On the target, Y41 is an aromatic ring among positive charges: R6, K40, K44 and R47 all lie in the same site. Greasy surface is close by at V37 and Y9, and the negative residues E48 and E84 sit toward one edge, near H87. A binder here must satisfy both the ring and the charges.

The target is a transcriptional regulator of the BadM/Rrf2 family from Desulfocurvibacter africanus; the binder is a 90-residue minibinder that docks mainly through its first two helices. Everything below, structures and binding outcomes alike, comes from calculation and not from experiment.

Target sequence: MRLSTRSRYGARMVLDMALYGNAGLVRLSDLAVRLDVSVKYLEKLVRELQKAGYVYSKRGPTGGHGLARDVAEISVGEVVRLLEGDHALTMCAQEDQICRHVDDCIMRKVWTDASEAMFAALDAVTFADLVREAKDKQFSCDFSIKKL

Starting binder sequence: QEEYEYRREIEIFFEEVFIQMFELGSPESKRKADEMLDELIEFEAKEISLKEFVRYLKENLPDAYEILLRKLEEEPNSPAAKIILKAINQ

Each variant alters the running best, which at first is the starting binder. Edits are carried forward only when the variant is predicted to improve on it.

### Positions 15 and 22

What happens when helix 1 of the binder takes two edits, E to V at position 15 and F to Y at position 22?

The pair is predicted to be severely harmful. In the running best, binder E15 forms salt bridges with target R6 and K44 and a hydrogen bond with Y41, while binder F22 rests against target V37 and S38. The variant has no reliable modelled pose. Valine cannot replace E15's charge, a likely part of the problem, though the edits aren't separated.

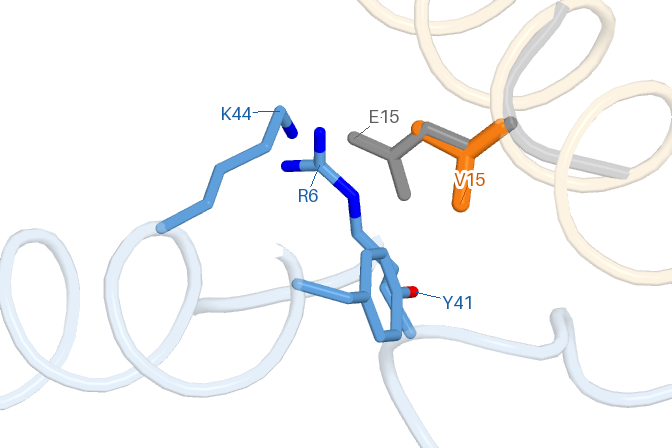
Gray marks the old side chain, orange the new one and blue the target's R6, Y41 and K44, in a close-up of E to V at position 15 laid onto the earlier design's pose. In every panel, a dashed line is a polar contact in that particular model; the description keeps to bonds found in a majority of the models.

### Position 8

Does it matter if binder R8, on helix 1, goes from R to K?

This edit is predicted to be harmless, and the running best stays as it was. K8 keeps the salt bridge with target E48 and the hydrogen bond to the backbone of L82, still sits near the like-charged R6, and adds contact with G85. Both side chains are positive, which probably explains the tie.

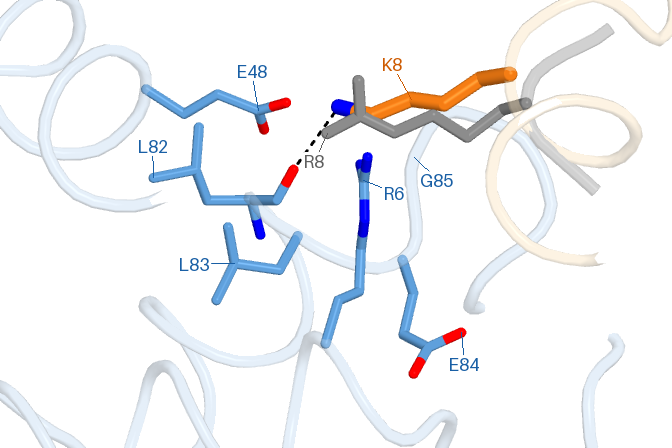
Close-up of R to K at position 8, with target residues R6, E48, L82, L83, E84 and G85.

### Positions 12 and 22

How does helix 1 fare with I to V at position 12 and F to I at position 22?

Together they are predicted to be severely harmful. Binder I12 had covered target R6 and E84, and F22 had covered V37 and S38; the variant's own placement is uncertain. Both new side chains are smaller, so they may fill the interface less well, but which edit costs more is unknown.

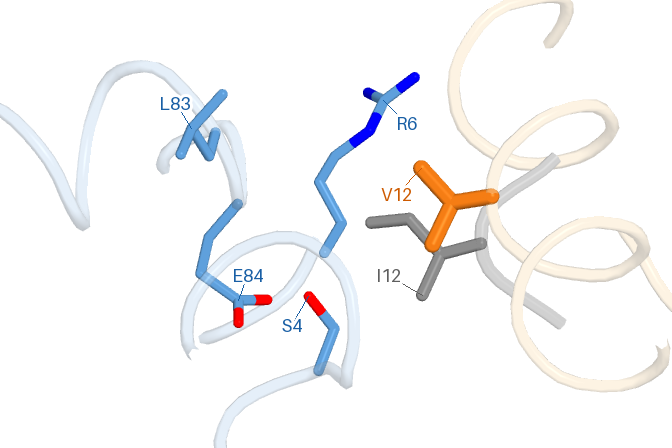
Close-up of I to V at position 12, with target residues S4, R6, L83 and E84.

### Positions 5 and 15

Suppose the binder takes E to Q at position 5, in the loop before helix 1, and E to M at position 15. What follows?

A large loss: the variant is predicted to be very harmful. Binder E5 had only a marginal contact with target H87, whereas E15 held R6, K44 and Y41. No dependable pose shows what replaces them. Methionine has no charge to offer the two basic residues, which may be the larger fault.

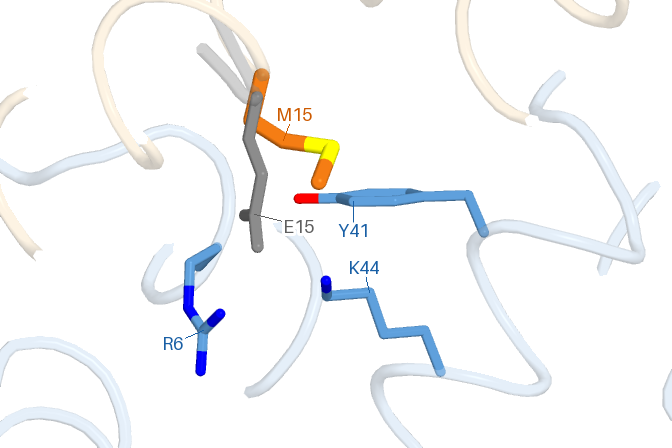
Close-up of E to M at position 15, with target residues R6, Y41 and K44.

### Position 19

Can the middle of helix 1 accept I to N at position 19?

It is predicted to be harmful, by a plain margin. Binder I19 sits against target T5, Y9 and Y41. The new pose is not trustworthy, but a polar asparagine is probably a poor substitute for a greasy side chain facing two aromatic rings.

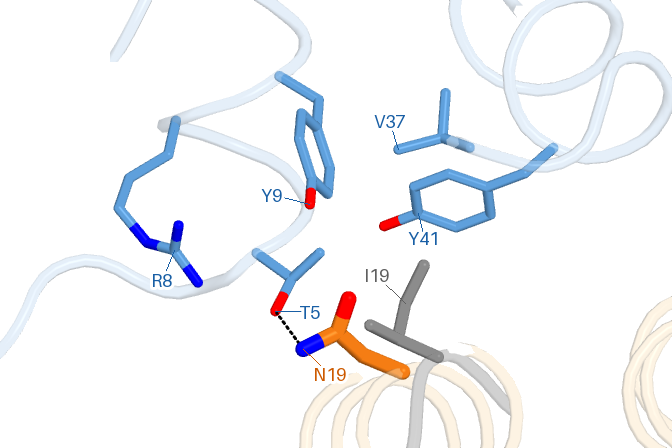
Close-up of I to N at position 19, with target residues T5, R8, Y9, V37 and Y41.

### Positions 6 and 15

What if the binder takes Y to S at position 6, in the loop, along with E to W at position 15?

That combination is predicted to be severely harmful. Binder Y6 had lain against target H87, and E15 had paired with R6 and K44. The model gives no firm view of the new contacts. Tryptophan is large but uncharged, so the lost salt bridges may weigh here too; the share owed to S6 can't be told.

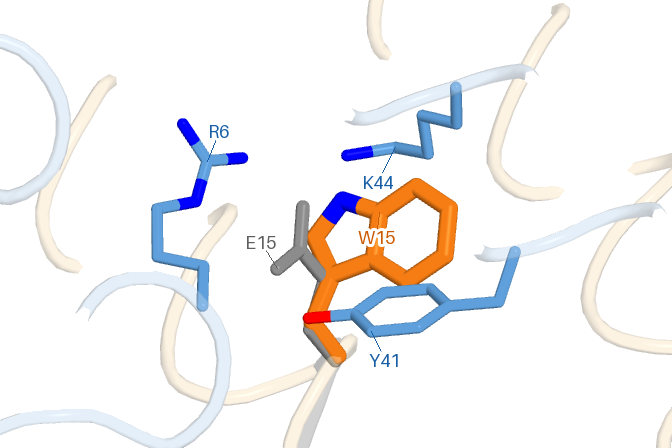
Close-up of E to W at position 15, laid onto the earlier design's pose, with target residues R6, Y41 and K44.

### Position 18

Is F to N at position 18 of helix 1 tolerated?

No; the edit is predicted to be harmful, though not among the largest losses. Binder F18 packs against target Y41. Asparagine is smaller, polar and not aromatic, so it likely makes a weaker partner for that ring, although the variant's pose is too uncertain to show it.

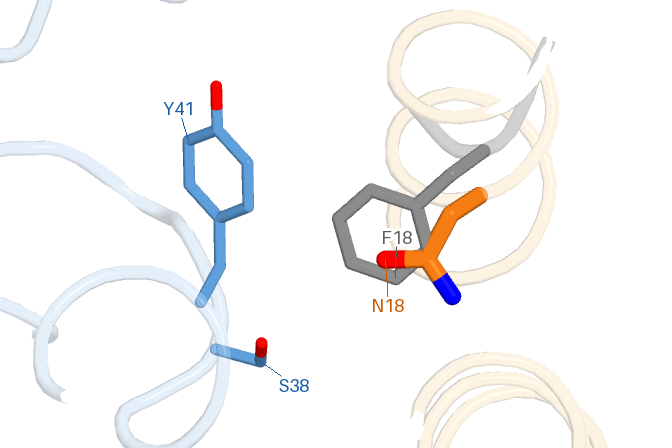
Close-up of F to N at position 18, with target residues S38 and Y41.

### Positions 8 and 18

What does R to K at position 8 do when joined by F to L at position 18?

The pair is predicted to be harmful, again plainly. Binder R8 had bridged to target E48 and F18 had covered Y41, but the new arrangement is unclear. Since K8 alone was predicted harmless, suspicion falls on L18, which is greasy but lacks an aromatic ring.

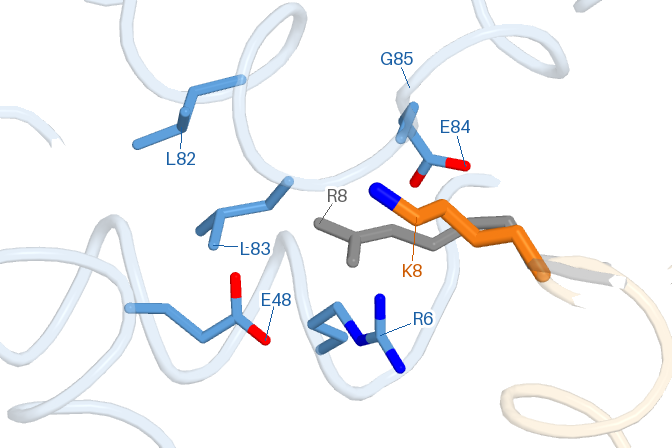
Close-up of R to K at position 8, with target residues R6, E48, L82, L83, E84 and G85.

### Position 5

Does reversing the charge of a loop residue, E to K at position 5, change the outcome?

It is predicted to be harmless, and the edit isn't kept. Binder E5 had just a marginal contact with target H87, and K5 has no lasting one. Elsewhere binder R8 gains a hydrogen bond to the backbone of target L83, while binder N77 loses its contact with E95. A position with so little contact plausibly has little to lose.

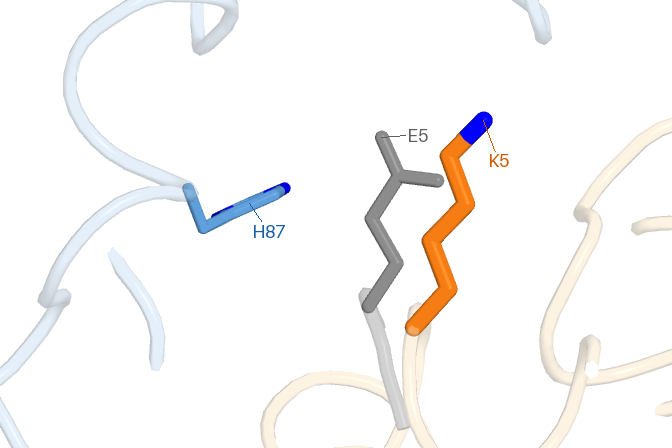
Close-up of E to K at position 5, with target residue H87.

### Positions 15 and 16

How do neighboring edits on helix 1, E to G at position 15 and E to Y at position 16, turn out?

They are predicted to be severely harmful as a pair. Besides E15's links to target R6, K44 and Y41, the running best has binder E16 hydrogen bonding with T5, through both side chain and backbone. The new pose can't be relied on. Neither replacement carries a charge, and glycine has no side chain to reach with, so lost polar contacts are a reasonable suspect.

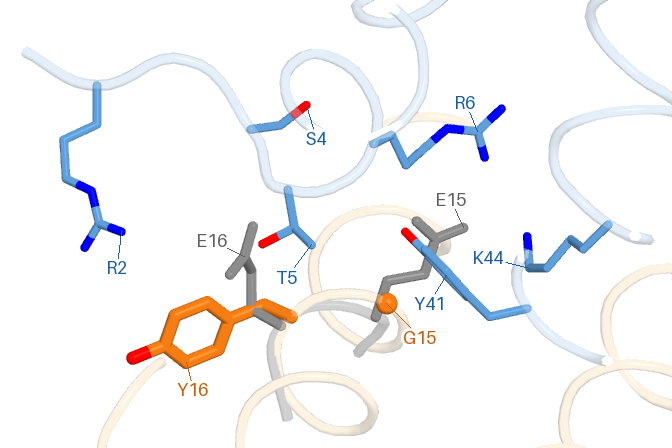
Close-up of E to G at position 15 and E to Y at position 16, with target residues R2, S4, T5, R6, Y41 and K44.

### Positions 15 and 34

What results from E to M at position 15 on helix 1 plus D to G at position 34 on helix 2?

Another large setback: the variant is predicted to be very harmful. Binder E15 had served target R6 and K44, and D34 had rested on K40. The calculation settles on no clear pose. Both edits remove negative charge facing basic residues, a likely cost that can't be divided between them.

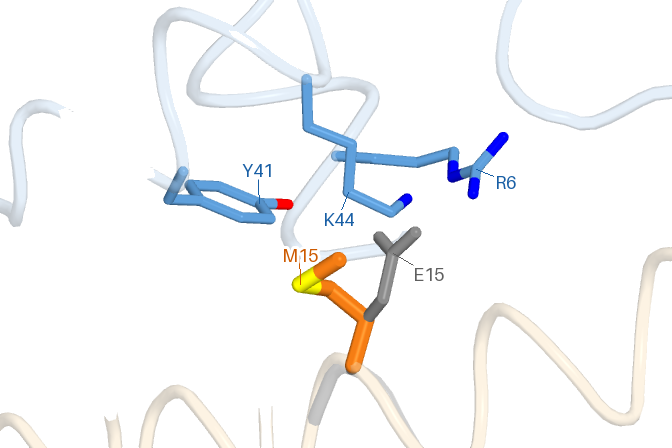
Close-up of E to M at position 15, laid onto the earlier design's pose, with target residues R6, Y41 and K44.

### Positions 22 and 38

Will the binder accept F to T at position 22 together with D to E at position 38 on helix 2?

The two are predicted to be severely harmful. Binder F22 had covered target V37 and S38, and D38 had formed a salt bridge with K40. The new contacts are unresolved. Because E38 keeps the negative charge, the smaller, more polar T22 may be the heavier loss, but this variant can't prove it.

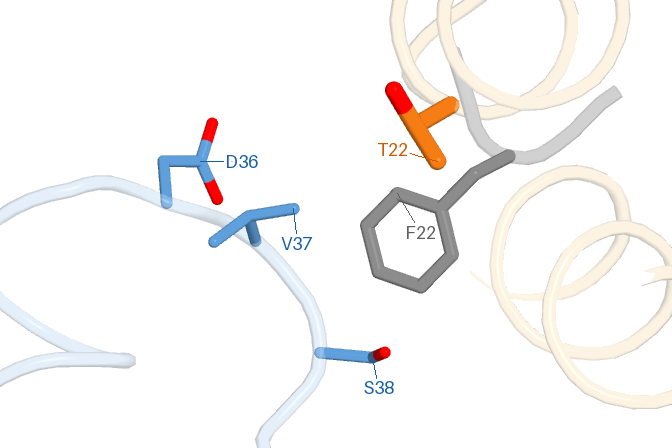
Close-up of F to T at position 22, with target residues D36, V37 and S38.

### Position 18 alone

With R8 left in place, what does F to L at position 18 do?

By itself the edit is predicted to be harmful, to a plain degree. So the loss seen earlier with K8 doesn't need K8 to explain it. Binder F18 had its ring against target Y41; leucine stays greasy but isn't aromatic, which may be what matters, though the pose is unsure.

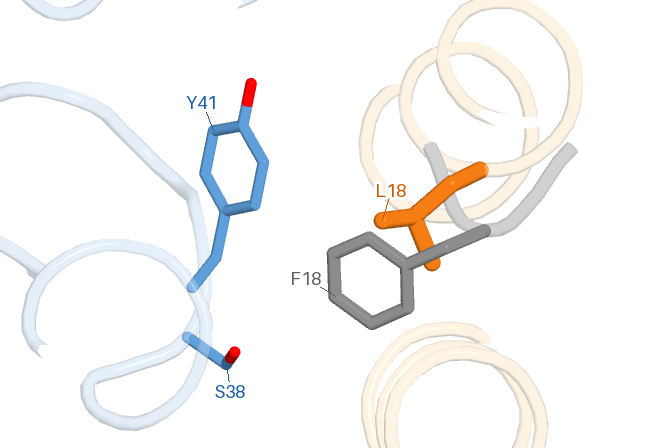
Close-up of F to L at position 18, with target residues S38 and Y41.

### Position 19 again

What about I to M at position 19?

This edit is predicted to be strongly helpful, and M19 joins the running best. Where binder I19 touched target T5, Y9 and Y41, M19 touches all three and V37 as well. Binder E11 also gains a salt bridge with target R6. Methionine's longer greasy side chain probably suits this patch.

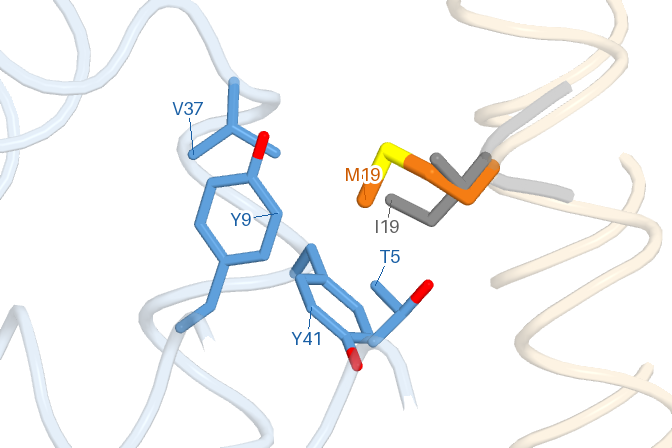
Close-up of I to M at position 19, with target residues T5, Y9, V37 and Y41.

### Positions 41 and 45

Now helix 2 takes I to E at position 41 and A to K at position 45. With what effect?

The pair is predicted to be helpful, and both edits are carried forward with M19. Binder I41 had no lasting contact; E41 forms a salt bridge with target R47, a sensible match of opposite charges. K45 touches nothing steadily, as A45 did before it, so its contribution is unclear. Binder E9 also gains a hydrogen bond with target H87.

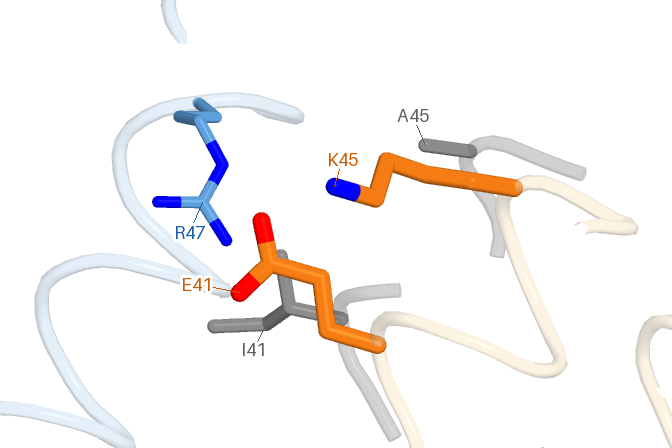
Close-up of I to E at position 41 and A to K at position 45, with target residue R47.

### Position 34

Can D to Y at position 34, on helix 2, improve on this?

The edit is predicted to be severely harmful. In the running best, binder D34 hydrogen bonds with target S38 and lies against K40. Y34 keeps contact with S38 but leaves K40, and binder D38 loses its packing on K40 too. Giving up a negative charge beside a lysine is a likely reason.

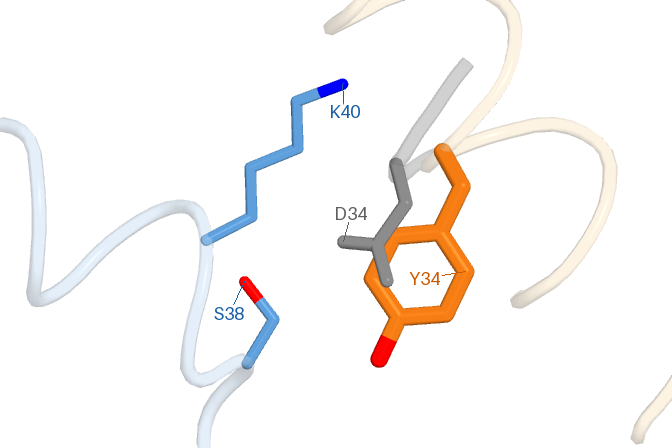
Close-up of D to Y at position 34, with target residues S38 and K40.

### Positions 18 and 44

What comes of F to V at position 18 on helix 1 and E to Y at position 44 on helix 2?

Jointly they are predicted to be severely harmful. V18 no longer holds target Y41, and Y44 lies against K44 where E44 had a salt bridge. Binder E15 also loses its hydrogen bond with Y41. A missing ring and a missing charge both fit the result, but their shares are unknown.

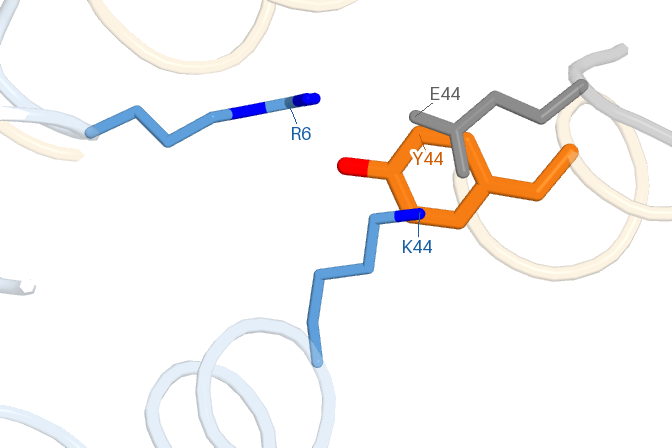
Close-up of E to Y at position 44, with target residues R6 and K44.

### Positions 7 and 30

Last, what do R to P at position 7, on helix 1, and K to H at position 30, on helix 2, do?

The variant is predicted to be helpful, so P7 and H30 are carried forward. The contacts don't clearly explain why. Neither new residue steadily touches the target. Binder I12 gains contact with target S4 and E15 with R6, but E9 loses its hydrogen bond with H87 and E11 now sits near the like-charged E48.

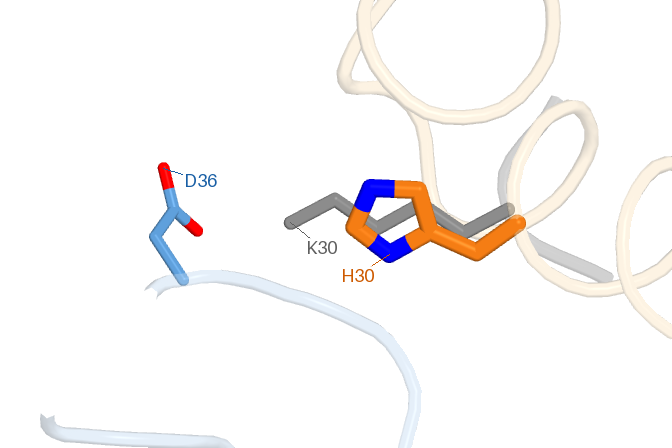
Close-up of K to H at position 30, with target residue D36.

### The best design and what the target wants

The overall best carries P7, H30, M19, E41 and K45, and is predicted to be far better than the starting binder.

Final binder sequence: QEEYEYPREIEIFFEEVFMQMFELGSPESHRKADEMLDELEEFEKKEISLKEFVRYLKENLPDAYEILLRKLEEEPNSPAAKIILKAINQ

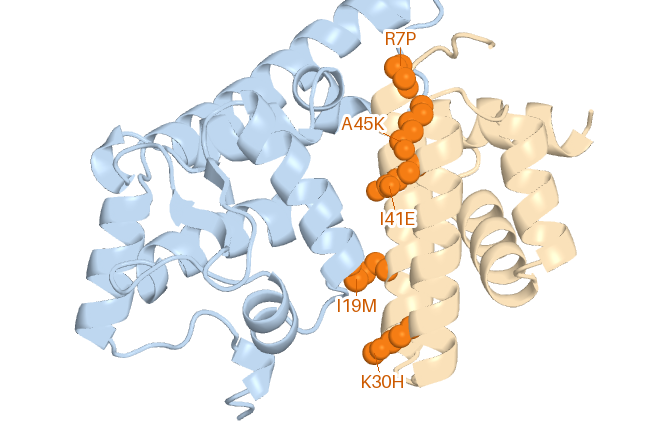
The whole final complex, with the target in pale blue, the binder in pale orange and the side chains that differ from the start as orange spheres.

What does this target want from a binder? The predictions favor negative side chains facing its basic residues: E15 toward R6 and K44, D34 and D38 toward K40, E41 toward R47 and E44 toward K44. Every variant that removed E15 was predicted severely harmful, but always alongside another edit. At position 34, Y failed alone; the cases for 41 and 44 rest on paired edits.

The greasy center favors a long, flexible side chain at position 19, where M beat I and N lost, and an aromatic ring at 18, where N and L each lost alone. F at 22 also looks worth keeping, though its edits always came in pairs. At position 8, either R or K serves near E48, and position 5 tolerates a change of charge.

What the predictions advise against is putting uncharged residues opposite the basic cluster, or small or polar ones against Y41. The benefit at 7 and 30 remains unexplained, so it offers no general rule.